# Nanobody substitutions against archaeal ribonuclease P protein component 2

Target, archaeal ribonuclease P protein component 2: MSSLPTLRDKKRYIAFEITSEQTITRQEIGEETMNSICSLFGDTGASEINFGLMSYDGRYGIIRCARDRTTETRAALACMNKIHGSRVSIQVLGISGTIKGAIEKFIQQPLNKEP

Starting binder, a nanobody (VHH): QVQLVESGGGLVQPGGSLRLSCAASGFLISFYWMTWVRQAPGKGPEWIADISGETITNRDDSTKGRFTISRDNAKNTLYLQMTSLKPEDTALYYCTAAIYDDDDDEPEDDYRGPGTQVTVSS

Co-folded model of the target and the binder:
């Protein structure tokens, strides 16, 4: 339900790292994340979460969700332990109100400070 | 420290080819909107092409079909393959990096290199 224009316009971006037996494609991670969301929360919950895959390079990624749905989205990611027969582990690195913030704080900043 | 450094420019005859490189350090280019820009003396900047994710956009009709943008994420390097060079292509060529939020209509350049000179002369 879209109750207010401002709520509809607000988003959160979750930075994650995937570890897997085989490289997981952008299409695979996007499809399997949506499948997990629908399995846990149904079509109505999926619509409310408003999932989108913003960026993904095979190891790190950024997903979008509705501002008030970060807990549900993290739960869907935590339930993903196998994609197309490959075991996977998805770790949430952090959450930001902007894509730039998610990348710079949780993906790029650890690289800049690597000992 | 974050840095972009271009190389591969030089003097070339008309009809020739060059491959420019833009090497990045201190950040992963795979998450940035990467752009090649050129500027001739006394003229404004011309946006040649950009790459973001898997999407390439050619911005300049005069170089379309002759210049190809690409990147190698493992080497953290952006490339511009230039062919069929003309005297009009003489300019300083530089790369930029920006992150575009999905609510932002206009990208901001976060990083810019000093550029590499390309001179096409017979």
């Amino acid at each position: 339900m879209s109750s207010l224009p401002t709520l509809r316009d607000k988003k959160r971006y979750i930075a994650f790292e995937i570890t897997s037996e085989q490289t997981i494609t952008r299409q695979e991670i996007g499809e399997e994340t949506m499948n997990s969301i629908c399995s846990l929360f149904g079509d109505t919950g999926a619509s409310e979460i408003n999932f989108g895959l913003m960026s993904y390079d095979g190891r790190y990624g950024i997903i979008r969700c509705a501002r008030d749905r970060t807990t549900e989205t993290r739960a869907a990611l935590a339930c993903m332990n196998k994609i197309h027969g490959s075991r996977v582990s998805i770790q949430v690195l952090g959450i930001s109100g902007t894509i730039k913030g998610a990348i710079e704080k949780f993906i790029q900043q650890p690289l800049n400070k690597e000992p | 420290q974050v840095q972009l450094v271009e190389s591969g420019g030089g003097l070339v005859q008309p009809g020739g080819s060059l491959r420019l490189s833009c090497a990045a350090s201190g950040f992963l280019i795979s998450f940035y909107w990467m752009t090649w820009v050129r500027q001739a003396p006394g003229k404004g900047p011309e946006w040649i092409a950009d790459i973001s994710g898997e999407t390439i956009t050619n911005r300049d009709d005069s170089t379309k079909g002759r210049f190809t943008i690409s990147r190698d994420n493992a080497k953290n390097t952006l490339y511009l393959q230039m062919t069929s060079l003309k005297p009009e292509d003489t300019a300083l060529y530089y790369c930029t990096a920006a992150i575009y939020d999905d609510d932002d209509d206009e990208p901001e350049d976060d990083y810019r290199g000093p550029g590499t000179q390309v001179t096409v002369s017979s």

The target site spanned strands (K11, Y13, M54, S55, Y56, Y60, R64), loops (N50, D57) and a helical surface (I99, K100, I103, E104, I107, Q108, L111, N112). Numbering is sequential along each chain and follows no antibody scheme.

All structures were predicted, and every outcome came from comparing computed interfaces, with nothing measured. Each step was built on the running best, initially the starting nanobody, which could not be placed confidently on the target.

## Step 1: F31Y

F31Y in CDR1 was predicted to destabilize the complex and was dropped. The binder lacked a reliable placement with or without the added hydroxyl, so no contacts explained the result.

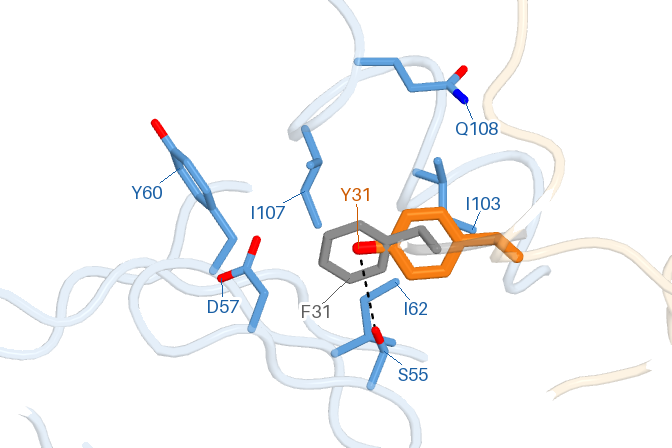
F31Y with target S55, D57, Y60 and I103, showing the old side chain in gray, the new in orange and target residues in blue. These views use one predicted model apiece and draw its polar contacts as dashes; some don't hold up in repeat predictions, and the text doesn't count them.

## Step 2: L28D/I99D

With L28D/I99D the modelled interface deteriorated, and the start remained the running best. Acids replaced hydrophobic side chains in CDR1 and CDR3, but the pose stayed too uncertain to interpret.

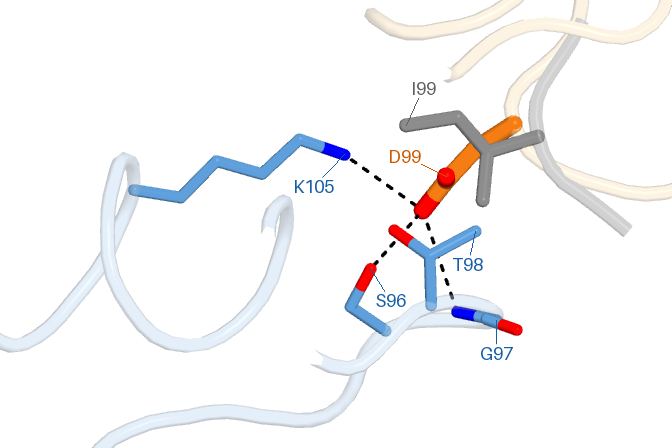
I99D with target S96, G97, T98 and K105, the old binder laid onto the new pose.

## Step 3: S30Y/D102S

S30Y/D102S was predicted to destabilize the complex and was discarded. Adding a ring to CDR1 while removing a charge from CDR3 left the binder without a dependable orientation.

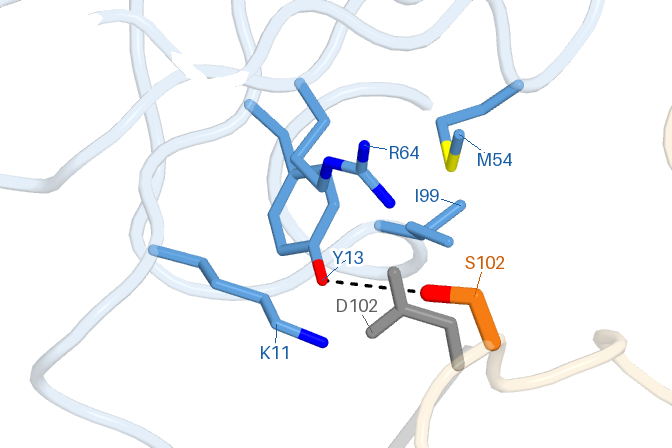
D102S with target K11, Y13, M54 and R64.

## Step 4: F31Y/Y32F

The modelled interface deteriorated after F31Y/Y32F, which was not kept. The pair in effect moved a hydroxyl between adjacent CDR1 rings, and again no trustworthy contacts emerged.

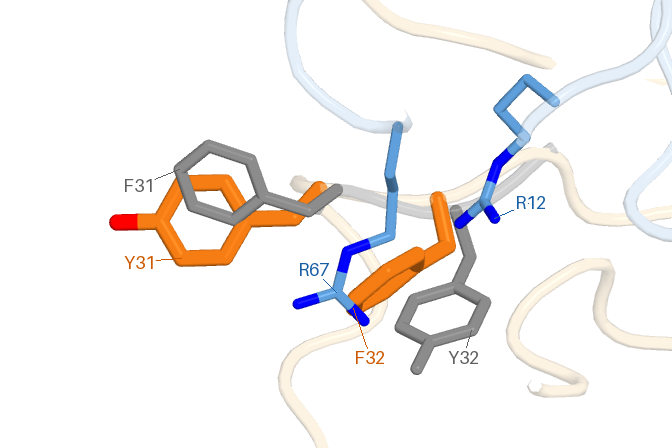
F31Y/Y32F with target R12 and R67, the old binder laid onto the new pose.

## Step 5: F31L

F31L was predicted to stabilize the complex greatly and became the running best. The binder now had a defined pose, in which its L31 packed against target D57, Y60 and I107 and made a backbone hydrogen bond to S55. Since that bond needs no particular side chain, leucine's advantage probably lay in shape: a smaller, branched group may fit where a rigid ring could not, letting the backbone approach the strand.

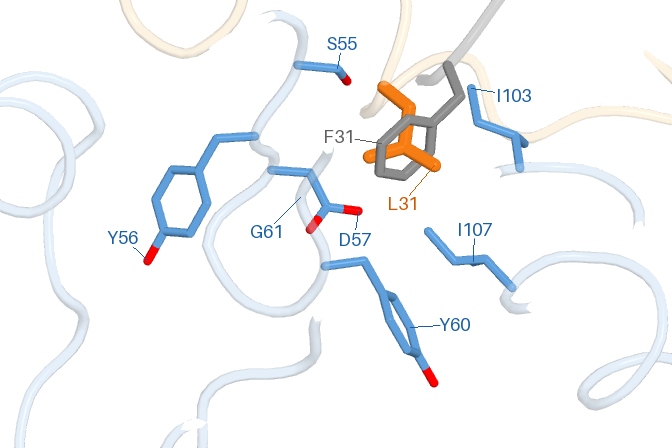
F31L with target S55, D57, Y60 and I107.

## Step 6: L31R

Under L31R the modelled interface deteriorated sharply, so leucine stayed. Its contacts with target S55, D57, Y60 and I107 gave way to an uncertain pose. A long, charged side chain presumably suited this partly hydrophobic patch poorly, despite the nearby acid.

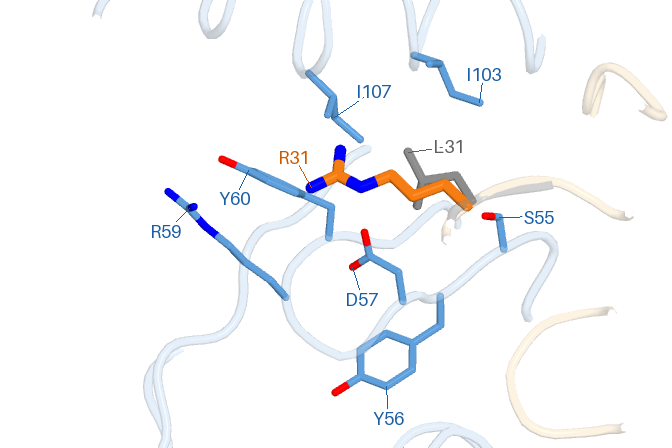
L31R with target S55, D57, Y60 and I107, the variant laid onto the earlier design's pose.

## Step 7: F27L

F27L improved the modelled interface and was carried forward with F31L. Both side chains only grazed target Q108, but the neighbouring binder G26 gained a backbone hydrogen bond to it. The benefit was likely indirect, through the way CDR1 sat against the helix.

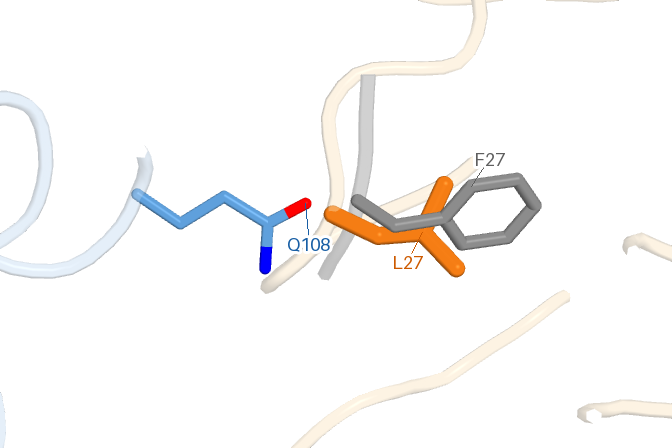
F27L with target Q108.

## Step 8: L28K/D110H

L28K/D110H was predicted to stabilize the complex, and both substitutions joined the running best. In CDR1, L28 had lain against target Q108 and L111, with a backbone hydrogen bond to Q108. K28 instead formed a salt bridge with target D57 and rested against Y60 and L111, as lysine's charged tip and aliphatic stem allow.

In CDR3, D110 had made no consistent contact, whereas H110 packed against target K100. Either substitution, or both, could have supplied the gain.

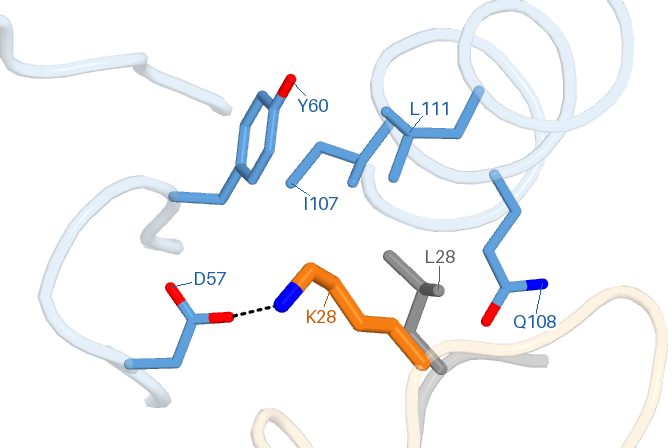
L28K with target D57, Y60, Q108 and L111.

## Step 9: D104E

D104E left the modelled interface essentially unchanged and was not adopted. Either acid at this CDR3 position formed a salt bridge with target K11, suggesting that the pairing tolerated an extra methylene.

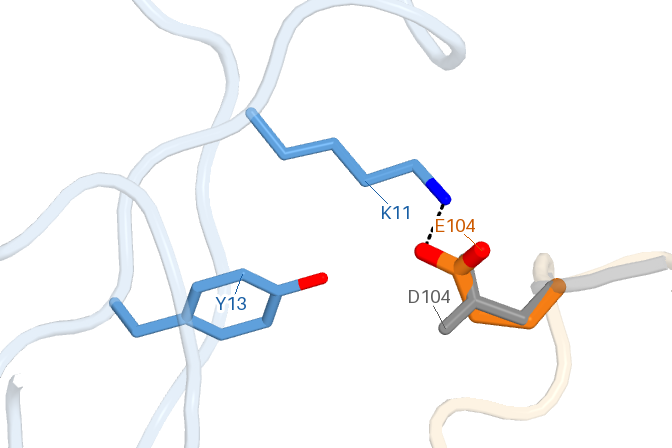
D104E with target K11 and Y13.

## Step 10: S30Y

A large destabilization was predicted for S30Y, so serine was retained. Binder S30 had sat against target D57 and hydrogen-bonded to it, while the tyrosine variant could not be placed reliably. The ring may have been too bulky for this close approach.

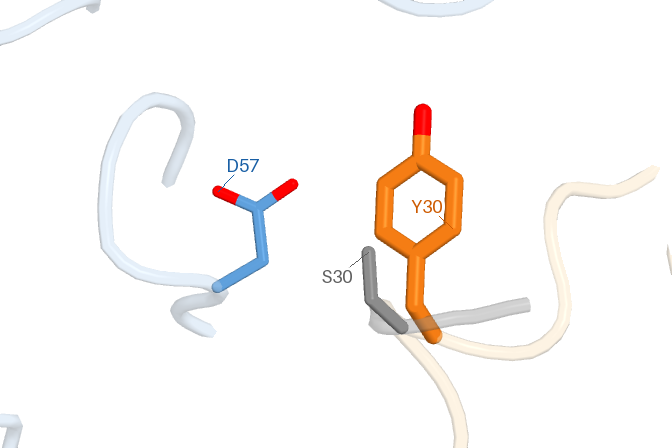
S30Y with target D57.

## Step 11: S52Y/D104E

The modelled interface deteriorated with S52Y/D104E, and neither substitution was kept. In CDR2, S52 had no lasting contact, whereas Y52 packed against and hydrogen-bonded to target R26. Binder E104 preserved the salt bridge to target K11, and binder D103 gained packing and a bridge there. Packing against target Y13 passed from binder D101 to E108.

Because D104E alone had been neutral, S52Y or the combination was the likelier cause. The contacts, mostly gains, did not clearly explain the decline.

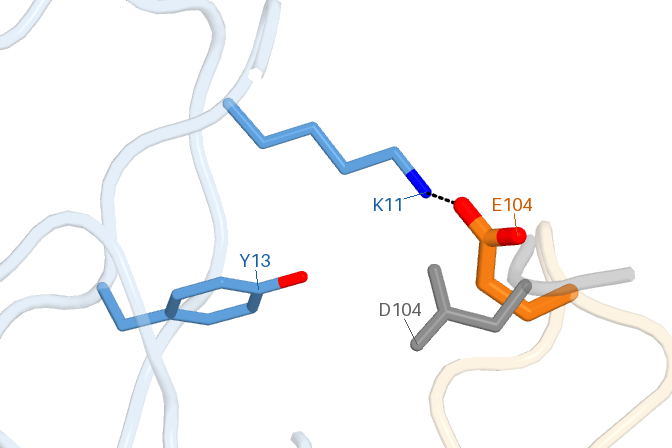
D104E with target K11 and Y13.

## Step 12: Y32I

Y32I was predicted to destabilize the complex severely and was dropped. Y32 in CDR1 had leaned on target I103 and hydrogen-bonded to Q108; with isoleucine the pose became doubtful. Hydrophobicity alone apparently could not replace the ring's reach and its hydroxyl.

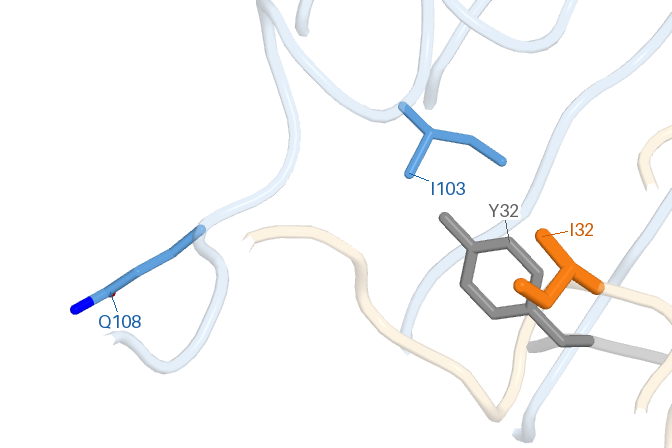
Y32I with target I103 and Q108.

## Step 13: H110Y

After H110Y the modelled interface deteriorated, so histidine remained. Tyrosine did not maintain the packing against target K100, and binder Y32 lost its hydrogen bond to target Q108. The larger ring may have disturbed the fit along the helix.

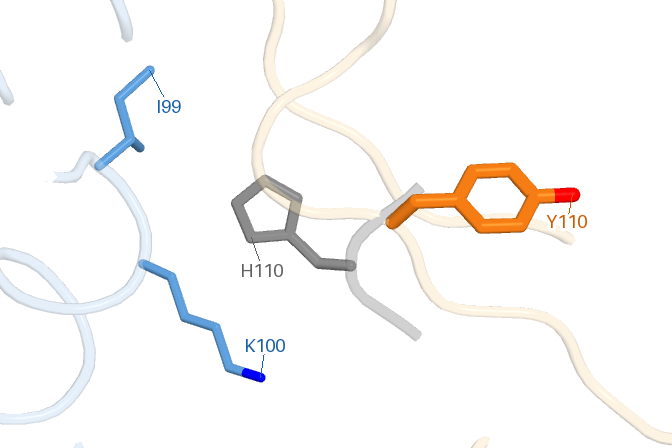
H110Y with target I99 and K100.

## Step 14: K28R/L31F

K28R/L31F was predicted to destabilize the complex greatly and was discarded. No dependable pose remained to support the contacts that binder K28 and L31 had made around target D57 and Y60. Step 5 made the restored phenylalanine the main suspect, although arginine was never tested alone.

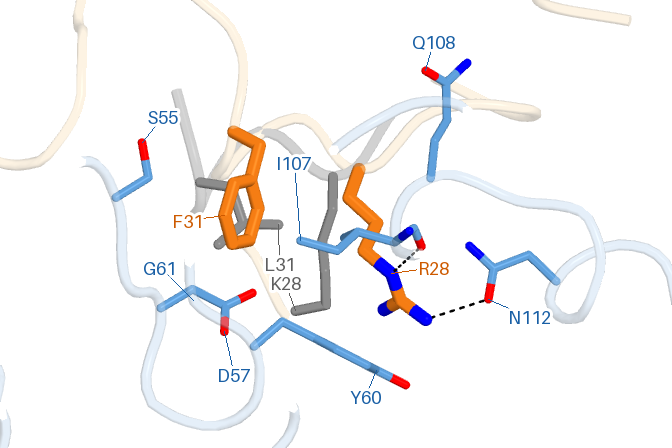
K28R/L31F with target S55, D57, Y60 and Q108.

## Step 15: L27T

The modelled interface deteriorated with L27T, leaving the running best as it was. Leucine had only brushed target Q108, and threonine only brushed I103. However, binder G26 lost its backbone hydrogen bond to target Q108, and binder K28 lost its bridge to D57 and packing against L111. As in step 7, position 27 seemed to act by positioning its neighbours.

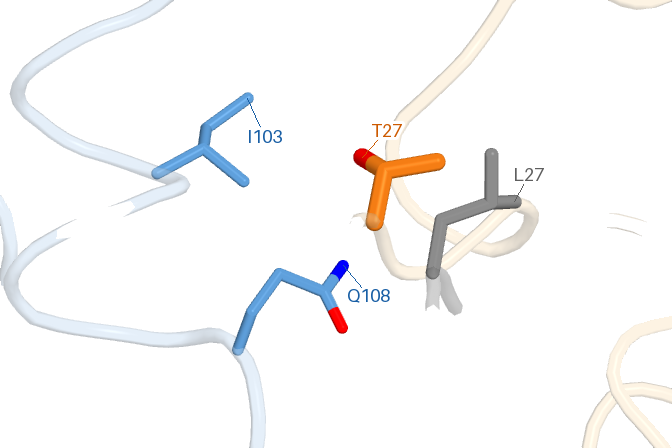
L27T with target I103 and Q108.

## Step 16: I99W/D103W

For I99W/D103W, a large destabilization was predicted, and the pair was set aside. Binder I99 had packed against target M54, S55 and I99, while binder D103 had hydrogen-bonded to target N50 and formed a salt bridge with R64. With both tryptophans the placement was unreliable, perhaps through crowding, loss of charge or both.

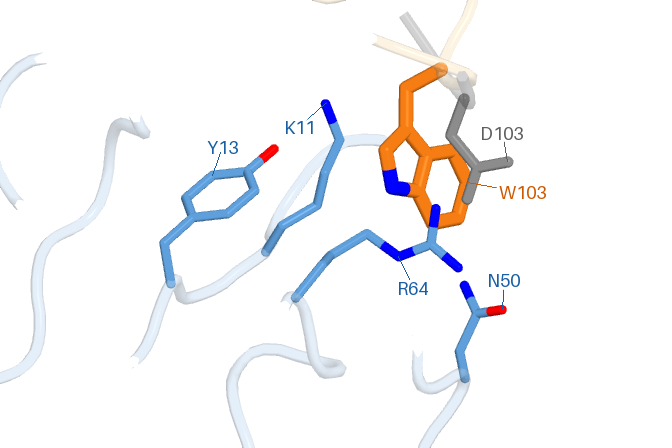
D103W with target K11, Y13, N50 and R64.

## Step 17: D101S/D102G

The modelled interface deteriorated steeply with D101S/D102G, which was not kept. Binder D101 had formed salt bridges with target K11 and R64, hydrogen-bonded to Y13 and packed against Y13 and M54; serine merely skimmed M54 and R64. Binder D102 had also bridged to R64, whereas glycine held no steady contact.

Binder D103 also lost its hydrogen bond to target N50, and binder D104 its bridge to K11. Lost charge and a looser CDR3 were plausible causes, but the substitutions' effects could not be separated.

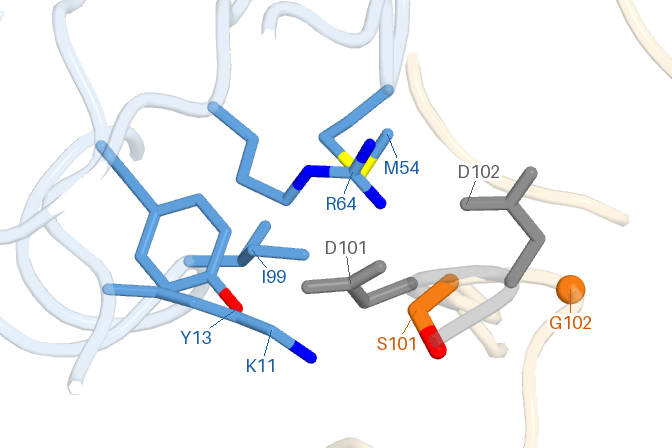
D101S/D102G with target K11, Y13, M54 and R64.

## Overall best: F27L/L28K/L31 from F31L, and D110H

The design from step 8, F27L/L28K/F31L/D110H, was the overall best. It was predicted to form a far more stable complex than the start, with moderate confidence in its interface.

Final sequence: QVQLVESGGGLVQPGGSLRLSCAASGLKISLYWMTWVRQAPGKGPEWIADISGETITNRDDSTKGRFTISRDNAKNTLYLQMTSLKPEDTALYYCTAAIYDDDDDEPEDHYRGPGTQVTVSS

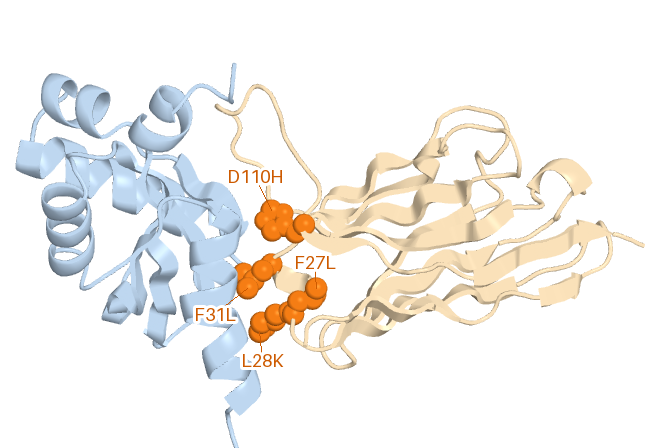
The whole final complex, with the target pale blue, the binder pale orange and side chains that differ from the start as orange spheres.

## What this target wants from a binder

In CDR1, the predictions favored leucine at binder position 31, against target Y56, D57, Y60 and I103, with its backbone bonded to S55. Around it, binder K28 and a small, polar S30 engaged target D57, and binder Y32 reached target I103 and Q108. Leucine at 27 appeared to support this loop, including the bond from G26 to target Q108.

In CDR3, they favored an acidic run at 101–104 facing target K11 and R64, with either acid accepted at 104. Aliphatic binder I99 covered target M54, S55 and I99. Binder H110 and Y111 lay against target K100, with Y111 also hydrogen-bonding to target E104 and Q108.

The predictions disfavored phenylalanine, tyrosine or arginine at binder position 31, tyrosine at 30 or 110, threonine at 27 and isoleucine at 32. On the less specific evidence of paired substitutions, they also disfavored stripping acids from CDR3, loading it with tryptophans or placing tyrosine at 52.